# Substitutions in a minibinder against UPF0102 protein DBX63_05305

Target sequence: MNRRELGALGEALALRYMQERGFVLLAKNYRALRCEIDLVLRDGKTIVFAEVKTRAASSAYGLGREAVTAAKQRNIAKAAAAYLAAYSLYDACVRFDVLEVDAANNSVTHIPGAFTL

Starting binder: MTAYEFFKEKIIPLAREYAKRMKDPEARRRAERLADFLEELLSRPRSEYGGASEEDLEELLAVFR

Computed backbone of the complex, before any changes:
Amino acid sequence: MNRRELGALGEALALRYMQERGFVLLAKNYRALRCEIDLVLRDGKTIVFAEVKTRAASSAYGLGREAVTAAKQRNIAKAAAAYLAAYSLYDACVRFDVLEVDAANNSVTHIPGAFTL
Amino acid sequence: MTAYEFFKEKIIPLAREYAKRMKDPEARRRAERLADFLEELLSRPRSEYGGASEEDLEELLAVFR
Repeated sequence: MNRRELGALGEALALRYMQERGFVLLAKNYRALRCEIDLVLRDGKTIVFAEVKTRAASSAYGLGREAVTAAKQRNIAKAAAAYLAAYSLYDACVRFDVLEVDAANNSVTHIPGAFTL
Repeated sequence: MTAYEFFKEKIIPLAREYAKRMKDPEARRRAERLADFLEELLSRPRSEYGGASEEDLEELLAVFR
């Protein structure tokens, strides 16, 4: 009903999904350079910057699903660079993932390495 | 990819691309300085990358605003 509440639910579902699979949460809703990264996670030596895309059951199926645009990818990359610099993580591996959440079914689809710029 | 490769292959080219688009000469200079700074940082032996302060890098990355 409330779009803000749906987004928060989607992020919570996505985070739980990833934690159950061994990822460690480093930051939620990390903001830098006027950009936001939904989840920053660690998978071993890899820092994972994840975008969460949540869909309600009432959305037009398939038509409401958009890829992460080139502009969005660049903004995420800027915030990721700020994160890596702030924590001096120059030797870490870096990956950009997408987590698609179907809120009606409480299901998460993890797309590792969804973009690289 | 490593963070080193990410900065070298993605962030530096992005900063250079932004500089090409800047009409404001000061904005252009800031974008070019970011790229130059990162190239200098990455030219060091990898064991010395911790030499750049977080404050310096944050200031330079603000050029993307």

All structures and binding outcomes described here are computed predictions, not assay results.

## Round 1: Y49W

Benchmarked against the starting design, the Y49W variant ranks higher for predicted binding. The starting binder cannot be placed reliably on the target, whereas W49, in binder helix 3, rests against target Y90. The broader indole ring plausibly gives this loop tyrosine a better surface to lie on. The variant becomes the parent, the design on which further substitutions are made.

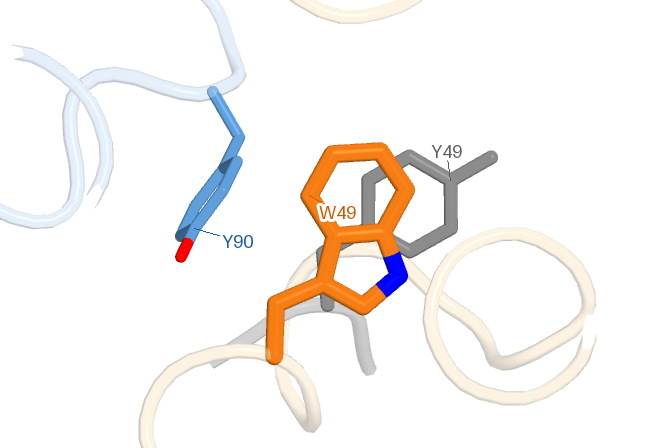
Y49W beside target Y90, with the old side chain gray, the new one orange and target residues blue. Here and below, any dashes link polar atoms that lie close in one sampled model; the text follows the consensus of the predictions, so the two can differ.

## Round 2: I11L

Computationally, the binder carrying I11L binds far less favorably than the parent. I11, in helix 1, lies against the target's helical A77 and A81; with leucine, no dependable binding mode emerges. The two are equally large, so the fit over these small alanines probably depends on where the side chain branches. I11 stays.

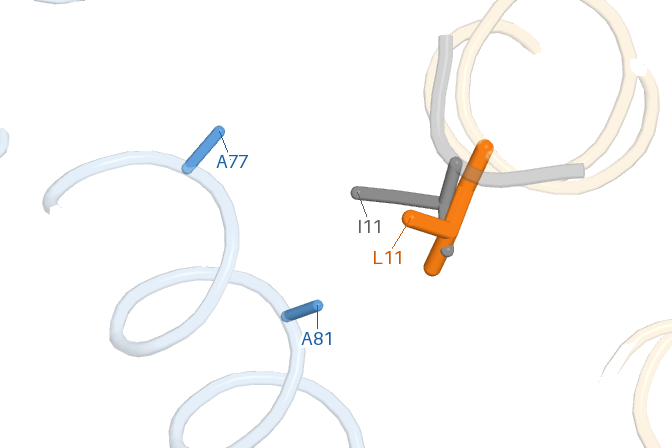
I11L with target A77 and A81.

## Round 3: R65G

For predicted binding, R65G is neutral. The binder's terminal arginine leans on target loop residues L33 and R34, while glycine instead hydrogen-bonds to R34 through its backbone. The long, charged side chain appears dispensable, but the parent is unchanged.

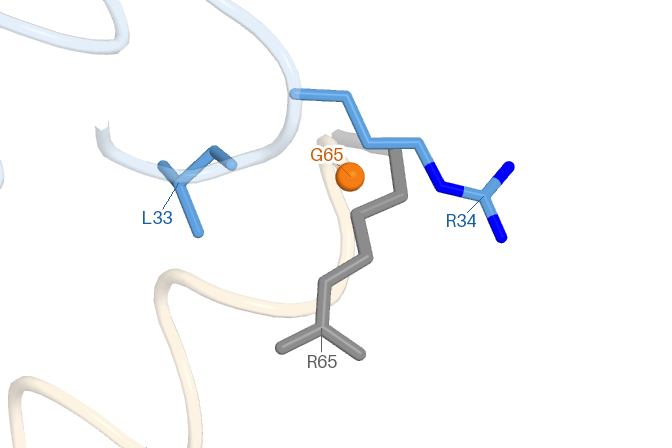
R65G with target L33 and R34.

## Round 4: K10E and E40D

For K10E with E40D, the computed verdict is a gain. Position 10, in helix 1, meets target L117 as either lysine or glutamate, and position 40, in helix 2, has no persistent target contact in either form. Binder E58 newly reaches target A85. These contacts do little to explain the gain or to assign it to either substitution. Both are carried forward.

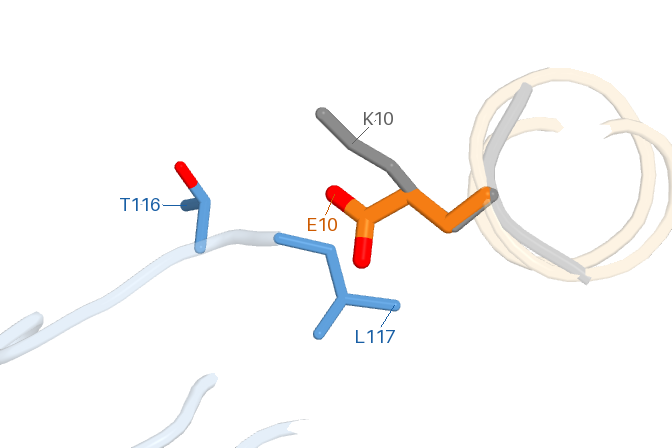
K10E with target T116 and L117.

## Round 5: F6L and L61S

The variant with F6L and L61S may well bind far less tightly than the parent, according to the prediction. F6, in helix 1, covers a nonpolar patch formed by target A77, A80, A81, L84 and F96, and L61, in helix 4, adjoins A81. The variant has no reliable placement. Shrinking one side chain and making the other small and polar probably leaves this patch poorly covered. Neither is kept.

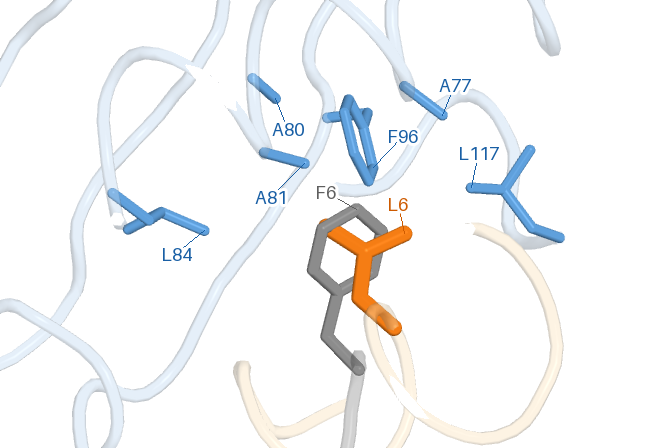
F6L with target A77, A80, A81, L84, F96 and L117.

## Round 6: E10H, E58L and R65A

With E10H, E58L and R65A, recognition of the target is predicted to improve. H10 keeps the contact with target L117 and adds a hydrogen bond to the T116 backbone. In helix 4, L58 gives up glutamate's contacts with target A86, including a hydrogen bond, but offers A85 a nonpolar partner. A65 only grazes target L33 and R34. Binder M1 and F6 also gain contacts with target F96 and L117, respectively. No single substitution can be credited, and all enter the parent.

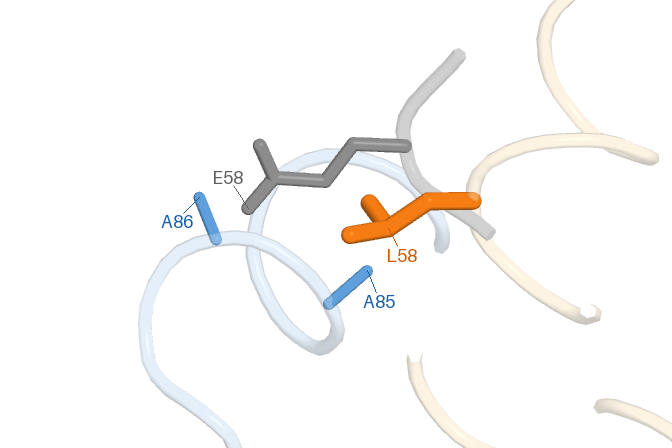
E58L with target A85 and A86.

## Round 7: M1Y, A3Q, Y4I and L57M

Against the parent, the variant carrying M1Y, A3Q, Y4I and L57M ranks far lower for predicted binding. Y1 and Q3 preserve the backbone hydrogen bonds to target V94 and A92. Y1 also reaches T116, while Q3 adds L84 and a hydrogen bond to the Y90 backbone. Position 4 still brushes Y90, and position 57 still rests on it. Binder F7 loses its contact with Y90, but otherwise the contacts do not explain so large a drop. The set is discarded.

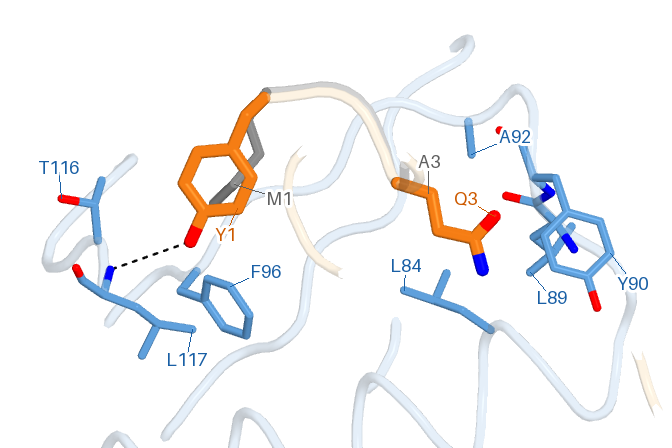
A3Q and M1Y with target L84, L89, Y90, A92, F96, T116 and L117.

## Round 8: H10K and F64Y

In the model, the binder carrying H10K and F64Y binds much less favorably than the parent. K10 still touches target L117 but lacks histidine's hydrogen bond to T116. In helix 4, Y64 gains a backbone hydrogen bond to target K78 but leaves L33. Binder L61 gains target A82, while binder M1, F6 and L14 lose F96, L117 and K78, respectively. This suggests a loosened grip along helix 1, and neither substitution is retained.

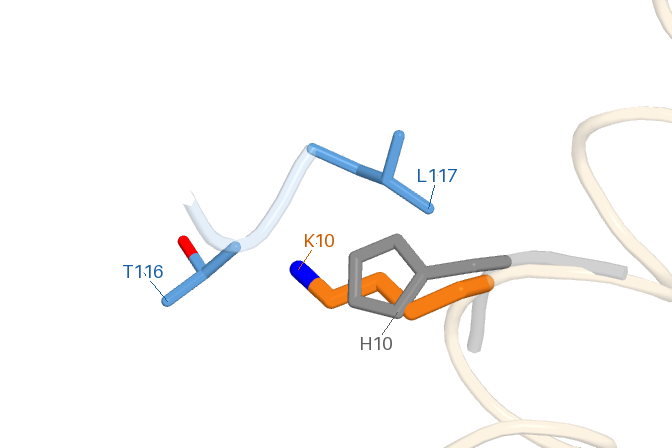
H10K with target T116 and L117.

## Round 9: L14A, E17Y, E54S and L58A

For predicted binding, the combination of L14A, E17Y, E54S and L58A is strongly detrimental. In helix 1, A14 no longer reaches target R74 and K78, and position 17 stays clear of the target. In helix 4, position 54 moves from target Y90 to A86, and A58 leaves A85, only skimming L33. Binder F64 loses L33 but gains a backbone hydrogen bond to K78, and W49 gains target D91. Truncating two leucines plausibly removes too much nonpolar surface. The parent stands.

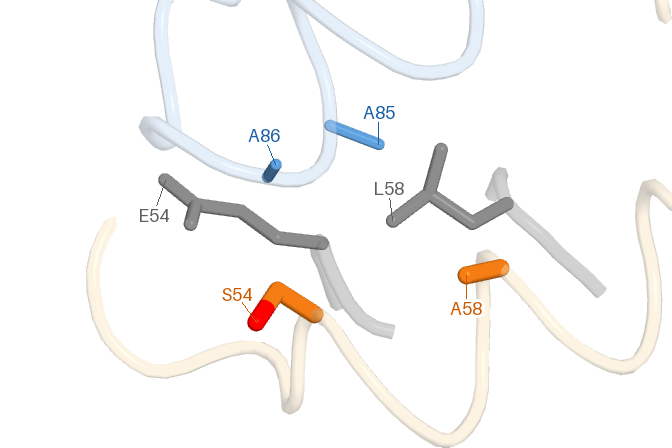
E54S and L58A with target A85 and A86, the old binder laid onto the new pose.

## Round 10: Y18W, E54D, F64H and A65F

For Y18W, E54D, F64H and A65F together, the computed verdict is a large loss. In the parent, Y18 of helix 1 hydrogen-bonds to target K78, E54 touches Y90, F64 lies against L33 and K78, and A65 grazes L33 and R34. The variant cannot be positioned with confidence. Removing the tyrosine hydroxyl and making position 64 more polar may both disturb the hold on K78, though neither is tested alone. None is kept.

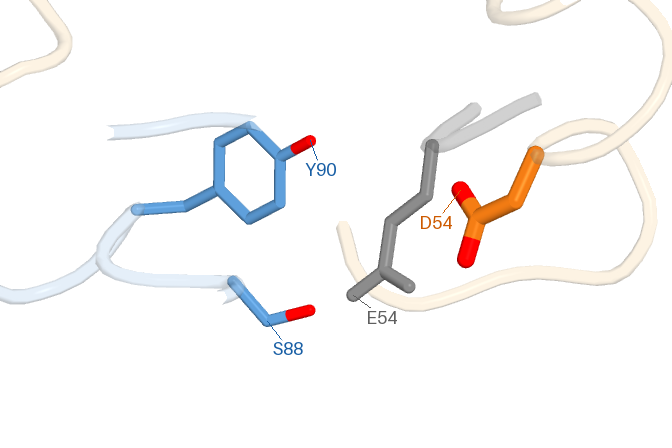
E54D with target S88 and Y90, the variant laid onto the earlier design's pose.

## Round 11: F7I, L61H and F64R

The variant with F7I, L61H and F64R is expected to bind far less tightly than the parent. F7, in helix 1, spans target A81, L84 and Y90, while L61 meets A81 and F64 meets L33 and K78. No dependable complex forms in the model. Histidine and arginine bring polarity to largely nonpolar contacts, and arginine may also repel K78. The parent is retained.

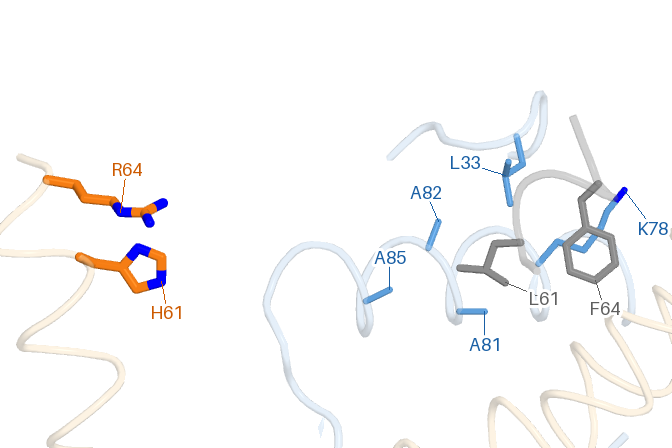
L61H and F64R with target L33, K78, A81, A82 and A85, the variant laid onto the earlier design's pose.

## Round 12: F7V and F64W

Should F7V and F64W be made, predicted recognition deteriorates sharply. The binding mode again becomes uncertain. Valine may be too short to bridge target A81, L84 and Y90, and tryptophan may be too bulky between L33 and K78. Both phenylalanines stay, although their separate contributions are unresolved.

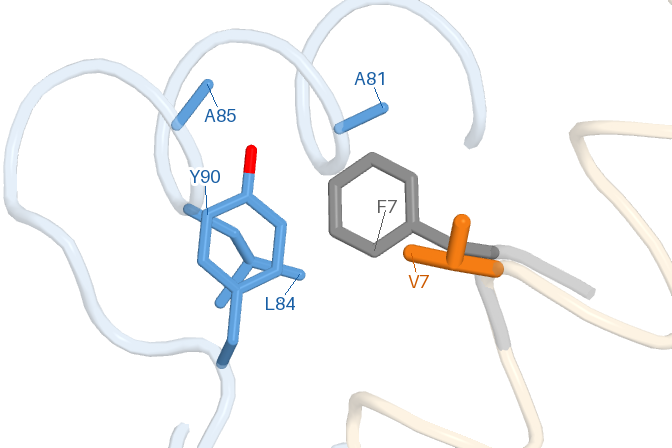
F7V with target A81, L84, A85 and Y90.

## Round 13: L57T

The L57T variant ranks about level with the parent for predicted binding. This helix 4 position shifts from target Y90 to A85, which binder L58 vacates. Binder E54 gains target A86, and Y4 forms a backbone hydrogen bond with Y90. The exchanges seem to balance, and L57T is not adopted here.

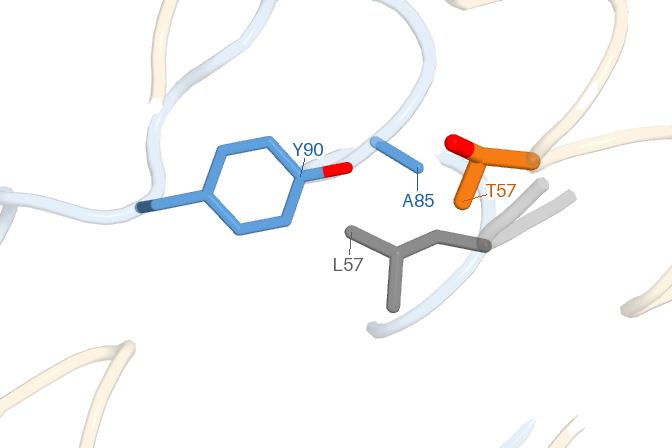
L57T with target A85 and Y90, the old binder laid onto the new pose.

## Round 14: R46K

Computationally, the binder carrying R46K binds comparably to the parent. Either residue at this helix 3 position forms a salt bridge with target D91, and lysine also lies against it. The positive charge is conserved, which likely explains the tolerance. The parent keeps R46.

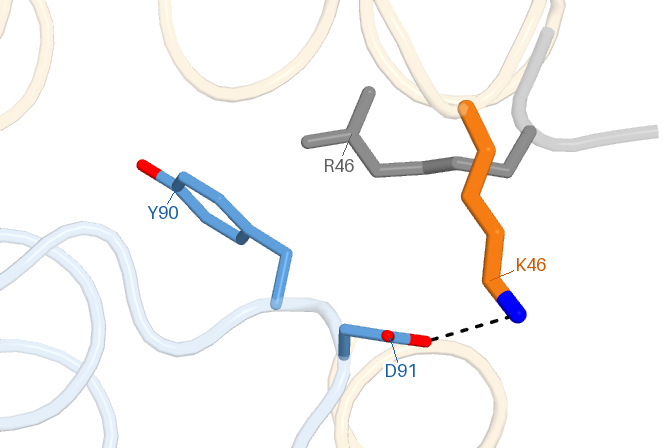
R46K with target Y90 and D91.

## Round 15: Y4Q

For predicted binding, Y4Q is beneficial. Both tyrosine and glutamine at this helix 1 position only brush target Y90, but binder R46 now also contacts that ring. Removing a bulky neighbor may let R46 settle closer, though the contacts give little direct evidence. Q4 joins the parent.

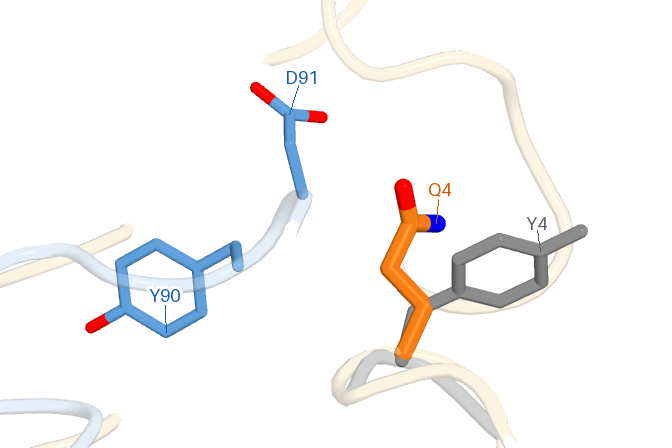
Y4Q with target Y90 and D91.

## Round 16: A62R

For A62R, the computed verdict is neutral. Neither residue makes a lasting contact with the target, so this helix 4 position probably leaves room for a long, charged side chain. The parent keeps alanine.

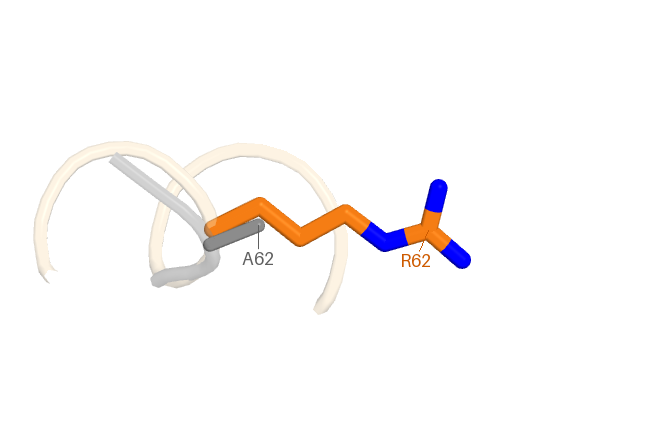
A62R, with no target residue close enough to be drawn.

## Round 17: R28K, R46K, E54P and L57T

The variant with R28K, R46K, E54P and L57T may well bind more tightly than the parent, as modelled. Position 28, in helix 2, remains away from the target. K46 leaves target Y90 and forms a salt bridge with D91. P54 trades glutamate's contact with Y90 and hydrogen bond to S88 for contact with A86, and T57 moves from Y90 to A85, which L58 vacates. Binder L41 and L42 now meet Y90, and W49 reaches D91.

R46K and L57T were each neutral alone on an earlier parent, so the gain may come from the other substitutions or from the combination, perhaps through a more nonpolar setting for Y90. All are carried forward.

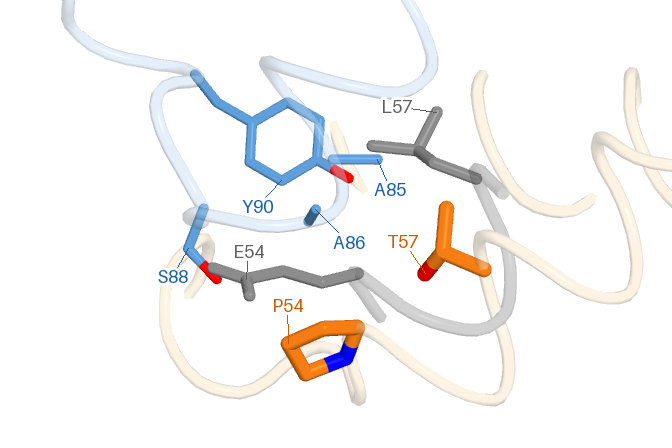
E54P and L57T with target A85, A86, S88 and Y90, the old binder laid onto the new pose.

## The final design and what the target favors

The round 17 variant is the best overall, with a confidently modelled interface and far better predicted binding than the starting design.

Final binder: MTAQEFFKEHIIPLAREYAKRMKDPEAKRRAERLADFLEDLLSRPKSEWGGASPEDTLELLAVFA

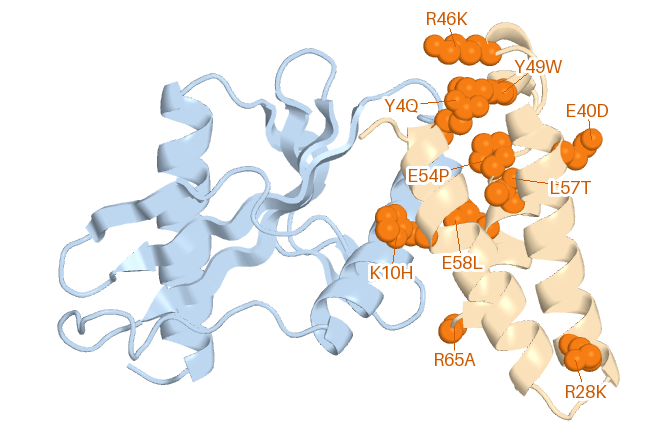
The final complex, with the target pale blue, the binder pale orange and side chains that differ from the start as orange spheres.

The predictions favor close nonpolar coverage of the target's alanine-rich helix. Binder F6, F7 and I11 supply it around A77, A80, A81 and L84, with P54, T57, L58 and L61 extending it to A82, A85 and A86. Target K78 is met by binder L14, F64 and a hydrogen bond from Y18, and F64 also covers L33.

At the target's Y90 and D91 loop, the predictions favor tryptophan at binder position 49, leucines at 41 and 42, glutamine over tyrosine at 4, and either arginine or lysine at 46. Binder M1 and A3 add backbone hydrogen bonds to target V94 and A92, while H10 lies against L117. Binder positions 62 and 65 tolerate the single substitutions tried.

The clearest substitution to avoid is I11L. Replacing F6, F7, L61 or F64, or shortening L14 and L58, also accompanies large predicted losses, though always alongside other substitutions. Additional contacts alone do not ensure better predicted binding.